# A nanobody against a DUF1801 protein from Myroides pelagicus

The target is a DUF1801 domain-containing protein from Myroides pelagicus, possibly just one domain of it.

Target sequence: MSELDNYYLKKEEPLRGCLLSLRKLILKQDKQVWETTKWGGPCFMYRNRMFCFLAIDKKSKNPYLLLVEGNRLTNPLLETGNRTRMKSYPVALEEDIAVVIVEEIIQEALALYWNGIVSTK

Starting nanobody: QVQLQESGGGLVQPGGSLRLSCAASGFTSSIRMLRWYRQAPGEEREFVAFIMWRSGSTNYADSVKGRFTISRDNGKNTLYLQMNSLKPEDTAVYFCVARLSDGSDSWGQGTQVTVSS

Backbone model:
């Protein structure tokens, strides 16, 4: 049992189930996506580059995806907030996960790395 | 499973245009991203363009920006590549590729585009 697994398993429902579903969706999108811990939370890597974080908003308590190269993405569902580089996609705990939307967001973000817009060495 | 069939390739003079089509069949609800790649003899496959199935968001390689337009018709499950101002260096086999919900790729067989005087 990894420390990452414990991070998820220690959360209360419905947050735990939502985070585990998002984790699975992200890991599923490419064989070279893997997960590590950064700043106390799940960080998803493509090869040697960070591309996505899974985080919890302190005010709303909702999870959100944080796309590292968000400023290169034009998807209108992504929120900039106060950030200059990253963009977020909020996930409401009281709603079903919009699986098709999440999968498209993740694949579009990964394509920046596939196409060499973001170097992977 | 998703199956892809390209068409519309051919011989064209420099400066000419071609429109490639890619018809998707099978379990098309699993499609998330559609891409065009190309491969010239002796070269590695090169990214050309992608379009997101639901959102319609697009992206292009620098070598084709302003000349090529990717589009799709979801009612016909068809992807298109409009290629204008063609150059000899655009000569390649063009492949349609679908990225599916499970992270796997489904590839078409390819269609030849030849740009020559």
């Amino acid at each position: 049992m990894s420390e990452l697994d414990n991070y998820y398993l220690k959360k209360e429902e419905p947050l735990r189930g939502c985070l585990l579903s998002l984790r699975k969706l992200i890991l599923k999108q490419d064989k070279q996506v893997w997960e590590t811990t950064k700043w106390g939370g799940p960080c998803f890597m493509y090869r040697n580059r960070m591309f996505c974080f899974l985080a919890i908003d302190k005010k709303s308590k909702n999870p959100y995806l944080l796309l590292v190269e968000g400023n290169r993405l034009t998807n209108p569902l992504l929120e900039t907030g106060n950030r200059t580089r990253m963009k977020s996609y909020p996930v409401a705990l009281e709603e079903d996960i919009a699986v098709v939307i999440v999968e498209e967001i993740i694949q579009e973000a990964l394509a920046l790395y596939w196409n060499g817009i973001v170097s992977t060495k | 499973q998703v199956q892809l069939q390209e068409s519309g390739g051919g011989l064209v003079q420099p400066g000419g245009s071609l429109r490639l089509s890619c018809a998707a069949s099978g379990f098309t609800s699993s499609i998330r991203m559609l891409r065009w790649y190309r491969q010239a003899p002796g070269e590695e496959r090169e990214f050309v363009a992608f379009i997101m199935w639901r959102s319609g968001s697009t992206n292009y390689a620098d070598s084709v920006k302003g000349r090529f337009t990717i589009s799709r018709d979801n009612g016909k499950n068809t992807l298109y590549l409009q290629m204008n101002s063609l150059k000899p260096e655009d000569t390649a086999v063009y492949f349609c590729v679908a990225r599916l919900s499970d992270g796997s790729d489904s590839w078409g067989q390819g269609t030849q585009v030849t740009v020559s005087s």

The site centres on the target's helical stretch from V100 to N115, where acidic and nonpolar side chains mix. Numbering is sequential along each chain, not by an antibody scheme. All structures and outcomes here are computed, not measured. Each variant is built on and compared with the template, the best design so far.

## M33D and F50L

Following M33D and F50L, the nanobody is predicted to bind much more weakly. In CDR1, M33 lies against target Q107, A111 and W114, whereas aspartate only grazes W114. In CDR2, leucine gives up F50's packing on target E108 and A111. Both swaps probably strip nonpolar cover from the helix, and their effects cannot be separated.

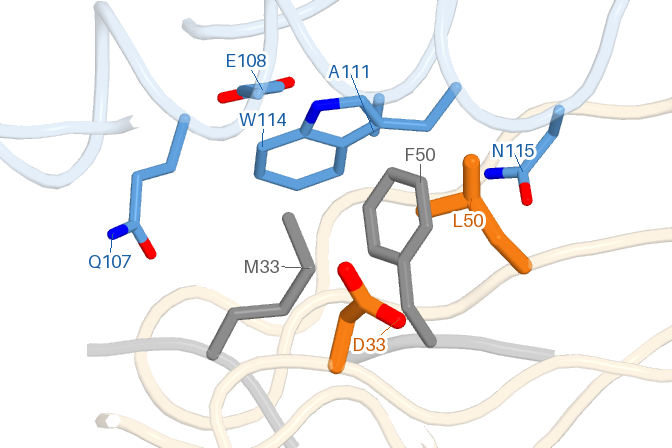
M33D and F50L near target Q107, E108, A111 and W114, with old side chains gray, new ones orange and target residues blue. Only one of the repeated predictions is pictured each time, with dashes for its possible hydrogen bonds; the text goes by what most predictions agree on, which may be fewer bonds.

## S55Y

For S55Y, the prediction is a gain in affinity. This CDR2 position keeps its backbone hydrogen bond to target E104, and the ring adds packing on target P76, L77 and I101. Tyrosine likely covers a hydrophobic patch that serine cannot reach. This variant becomes the template.

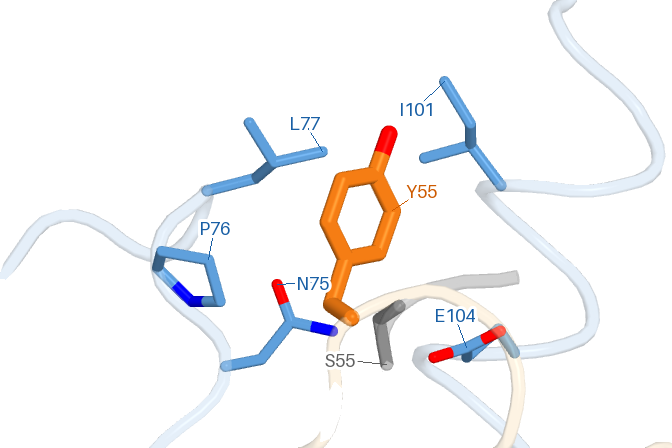
S55Y beside target P76, L77, I101 and E104.

## G56S and R99H

Predicted binding with G56S and R99H is stronger than the template's. Position 56 only brushes target E104, before and after. In CDR3, histidine keeps the packing on target W114 but drops arginine's hydrogen bond to the target Q29 backbone. These contacts do not explain the gain. Both swaps are carried forward.

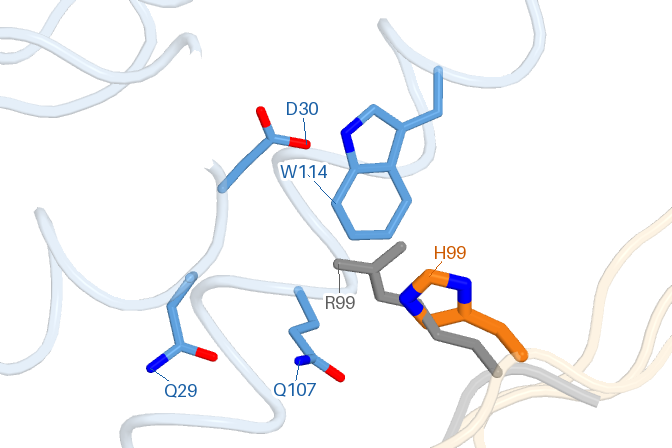
R99H with target Q29, D30, Q107 and W114.

## R32N and H99R

The variant with R32N and H99R is expected to bind far more weakly than the template. CDR1 position 32 stays marginal, while R99 keeps the contact with target W114 and adds a hydrogen bond to Q107. Binder M33, M52 and R54 each lose a packing contact, which may outweigh that bond.

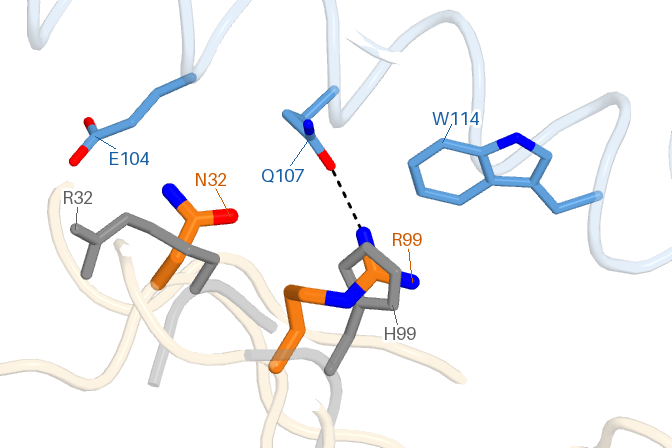
H99R and R32N near target E104, Q107 and W114.

## H99R

For predicted binding, H99R alone is highly detrimental. Arginine adds a salt bridge to target D30, a hydrogen bond to the Q29 backbone and packing on Q107. However, binder R35 loses target N115, and binder F47 and F50 lose target I117. The compact histidine may let the whole nanobody seat better, and it probably contributed to the earlier paired gain.

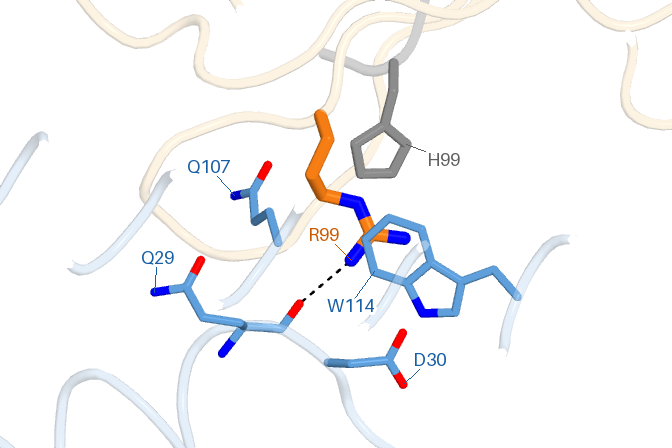
H99R with target Q29, D30, Q107 and W114.

## S101P

Against the target, the S101P form is predicted to perform on a par with the template. Neither residue at this CDR3 position makes a steady target contact, so the loop appears to tolerate proline without profiting. The template keeps serine.

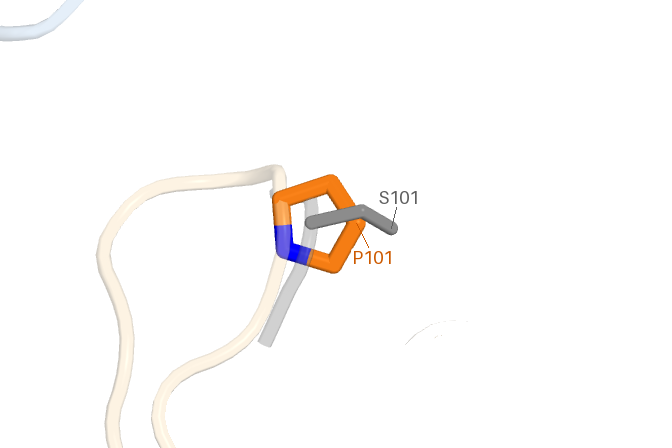
S101P, with no target residue close enough to draw.

## R35L and F50E

Following R35L and F50E, predicted binding falls sharply, and no reliable complex emerges. In the template, R35 hydrogen-bonds to target N115, and F50 covers target E108, A111, L112 and I117. Leucine cannot make that bond, and glutamate would bring negative charge to a largely nonpolar patch beside E108. Either could be responsible.

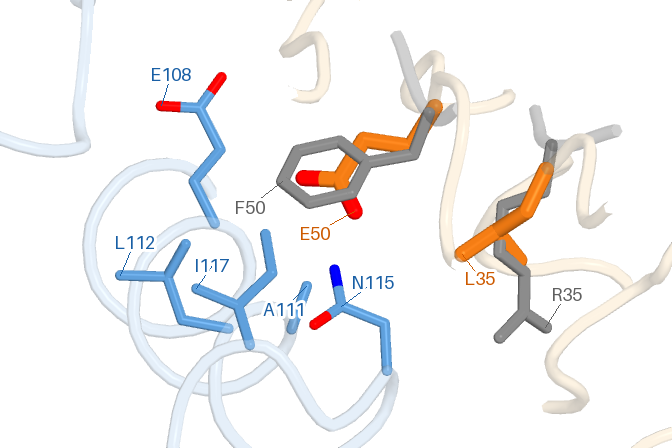
F50E and R35L with target E108, A111, L112, N115 and I117.

## R54G and N59D

For the CDR2 pair R54G and N59D, the prediction is a large loss of affinity. Glycine keeps the backbone bond to target E104 but loses arginine's packing on V100 and E104. D59 stays against target I117 and trades a hydrogen bond to the R72 backbone for a salt bridge with that residue. The new charge pair evidently does not rescue the combination.

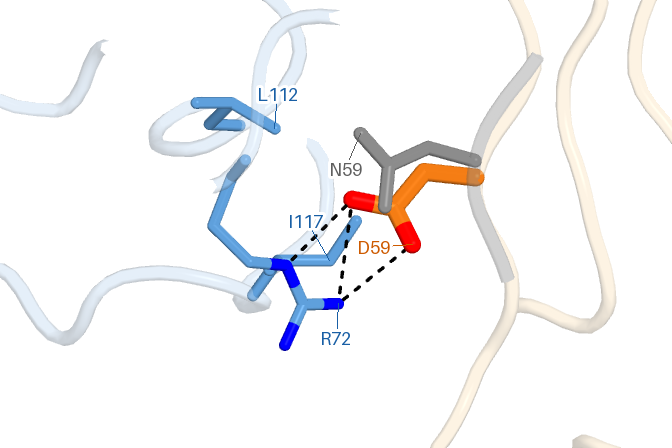
N59D beside target R72, L112 and I117.

## W53F and S57R

Predicted binding with W53F and S57R, both in CDR2, is far below the template's. Position 53 goes from grazing target E104 to no steady contact. R57 rests on target P76 and E108, giving up serine's hydrogen bond to E108 and contact with T74. Binder R54 also loses hold of E104, suggesting a displaced loop.

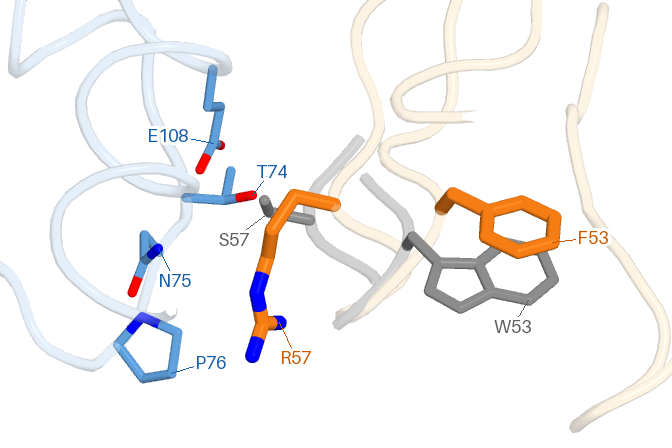
S57R and W53F near target T74, N75, P76 and E108.

## W53Y and N59R

The variant with W53Y and N59R is expected to bind much more weakly than the template. Position 53 remains peripheral. R59 keeps asparagine's contacts and adds packing on target R72 and L112, but binder F47 and F50 lose target I117, and binder R35 loses target N115. The longer side chain may crowd its neighbours, though it is not tested alone.

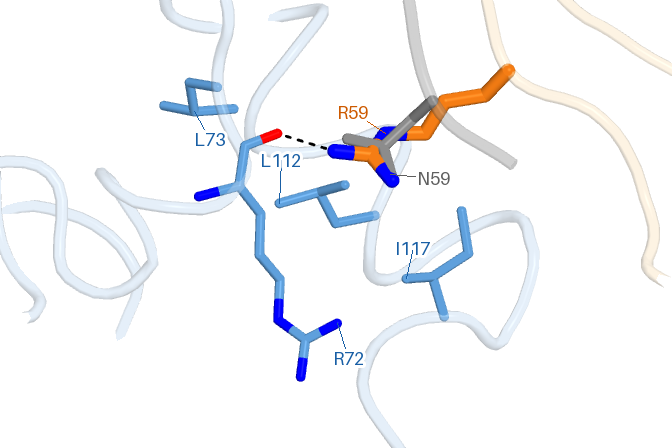
N59R with target R72, L73, L112 and I117.

## Y55T and H99R

For predicted binding, Y55T with H99R is strongly detrimental. Threonine adds a hydrogen bond to target E104 but abandons P76, L77 and I101, while R99 again pairs with target D30. Since H99R is costly by itself, threonine's share is unclear.

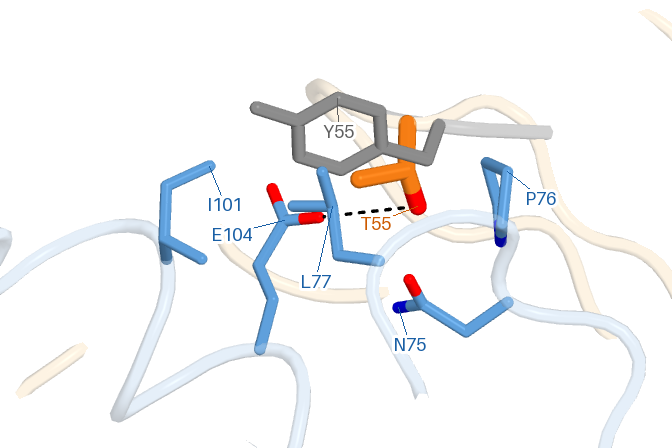
Y55T beside target P76, L77, I101 and E104.

## S57T and N59L

Against the target, the form with S57T and N59L is predicted to perform far worse than the template, and its placement is uncertain. Threonine adds a methyl group where S57 bonds to target E108, and leucine lacks the amide with which N59 can bond to the target R72 backbone. This polar edge may need a precise fit.

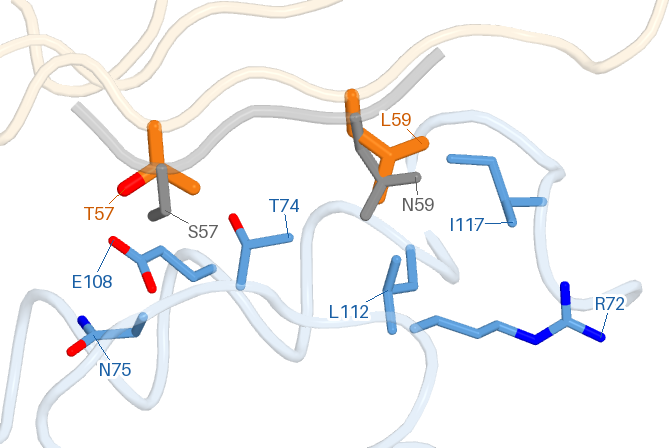
S57T and N59L near target R72, T74, E108 and I117.

## R54S

Following R54S, the nanobody is predicted to bind far more weakly. Serine keeps the backbone bond to target E104 and adds another hydrogen bond there, but, like glycine, loses the packing on V100 and E104. Arginine's long side chain, with its positive charge near an acidic surface, seems worth more than the extra bond.

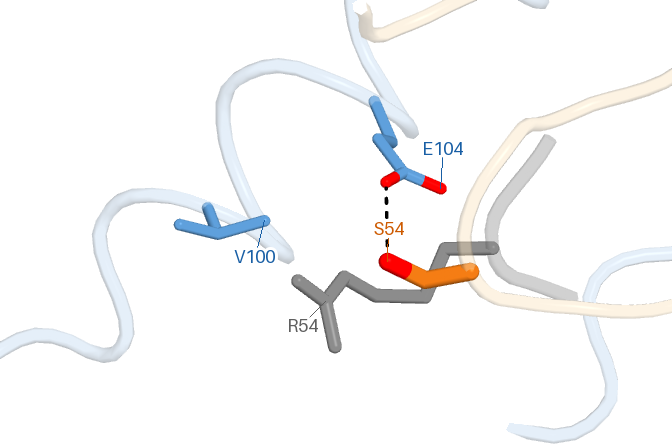
R54S with target V100 and E104.

## R54S and Y55L

For R54S with Y55L, the prediction is a loss of affinity, though a milder one than for R54S alone. S54 again trades packing for a hydrogen bond. Leucine lies against target I101 and E104 but misses P76 and L77. It appears to partly offset the serine, so position 55 may accept nonaromatic bulk.

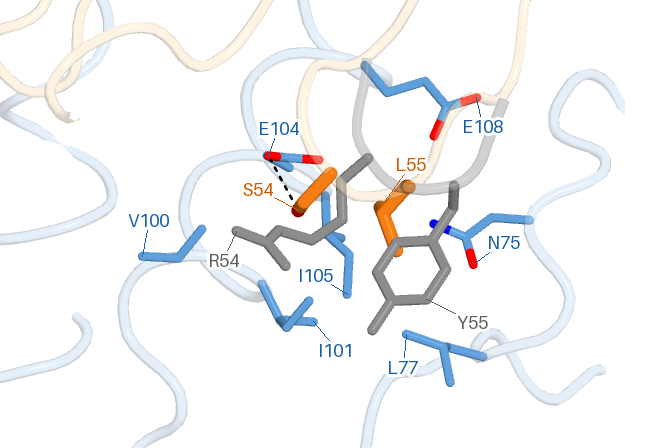
Y55L and R54S near target L77, V100, I101 and E104.

## R32Y

Predicted binding with R32Y is weaker than the template's. Where arginine only skims target Q107, tyrosine packs against E103, E104 and Q107 and hydrogen-bonds to E103. Meanwhile binder M33 loses target W114, F50 loses I117 and M52 loses Q107. The new contacts at the rim may come at the centre's expense.

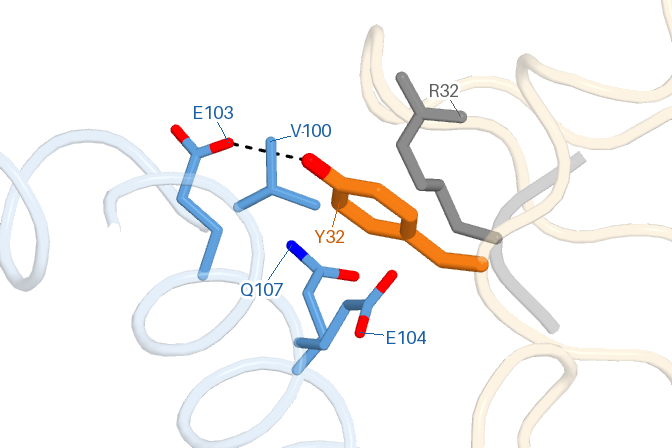
R32Y beside target V100, E103, E104 and Q107.

## R32N and W53R

The variant with R32N and W53R is expected to bind more strongly than the template. Position 32 still only brushes target Q107, and position 53 target E104, so direct contacts do not explain the gain. Moving a positive charge toward the acidic E104 might help, but neither swap is tested alone. Both are kept.

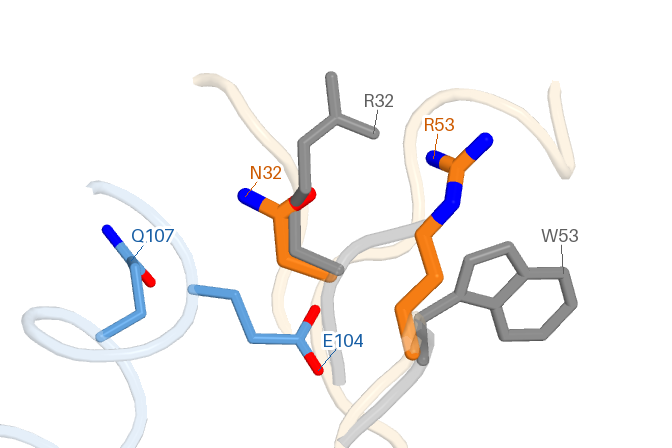
R32N and W53R near target E104 and Q107.

## What this target wants

The best design carries R32N, W53R, S55Y, G56S and R99H. It is predicted to bind far better than the starting nanobody, with a confidently modelled interface.

Final sequence: QVQLQESGGGLVQPGGSLRLSCAASGFTSSINMLRWYRQAPGEEREFVAFIMRRYSSTNYADSVKGRFTISRDNGKNTLYLQMNSLKPEDTAVYFCVAHLSDGSDSWGQGTQVTVSS

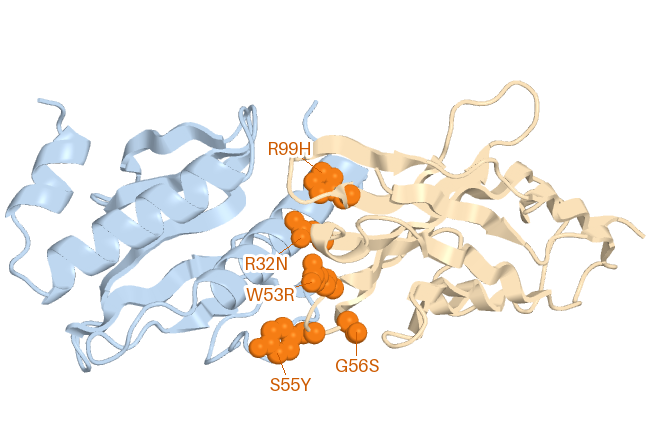
The final complex, with the target pale blue, the binder pale orange and side chains that differ from the start as orange spheres.

The predictions favor an interface led by CDR2. Single swaps support a large hydrophobic side chain at binder position 55, with tyrosine covering target P76, L77 and I101; arginine at 54, lying across target V100 and E104; and histidine at 99, against target W114.

Paired swaps give weaker support for keeping binder M33 and F50 as nonpolar cover around target A111, and for keeping three hydrogen bonds: binder R35 to target N115, S57 to E108, and N59 to the R72 backbone. Framework Y37 and F47 also meet target N115 in the final model.

The predictions disfavor a small residue at 54, arginine at 99 and tyrosine at 32, and, less certainly, acids at 33 or 50. An added salt bridge or hydrogen bond is a poor guide here, since several variants gain one while losing packing and predicted affinity.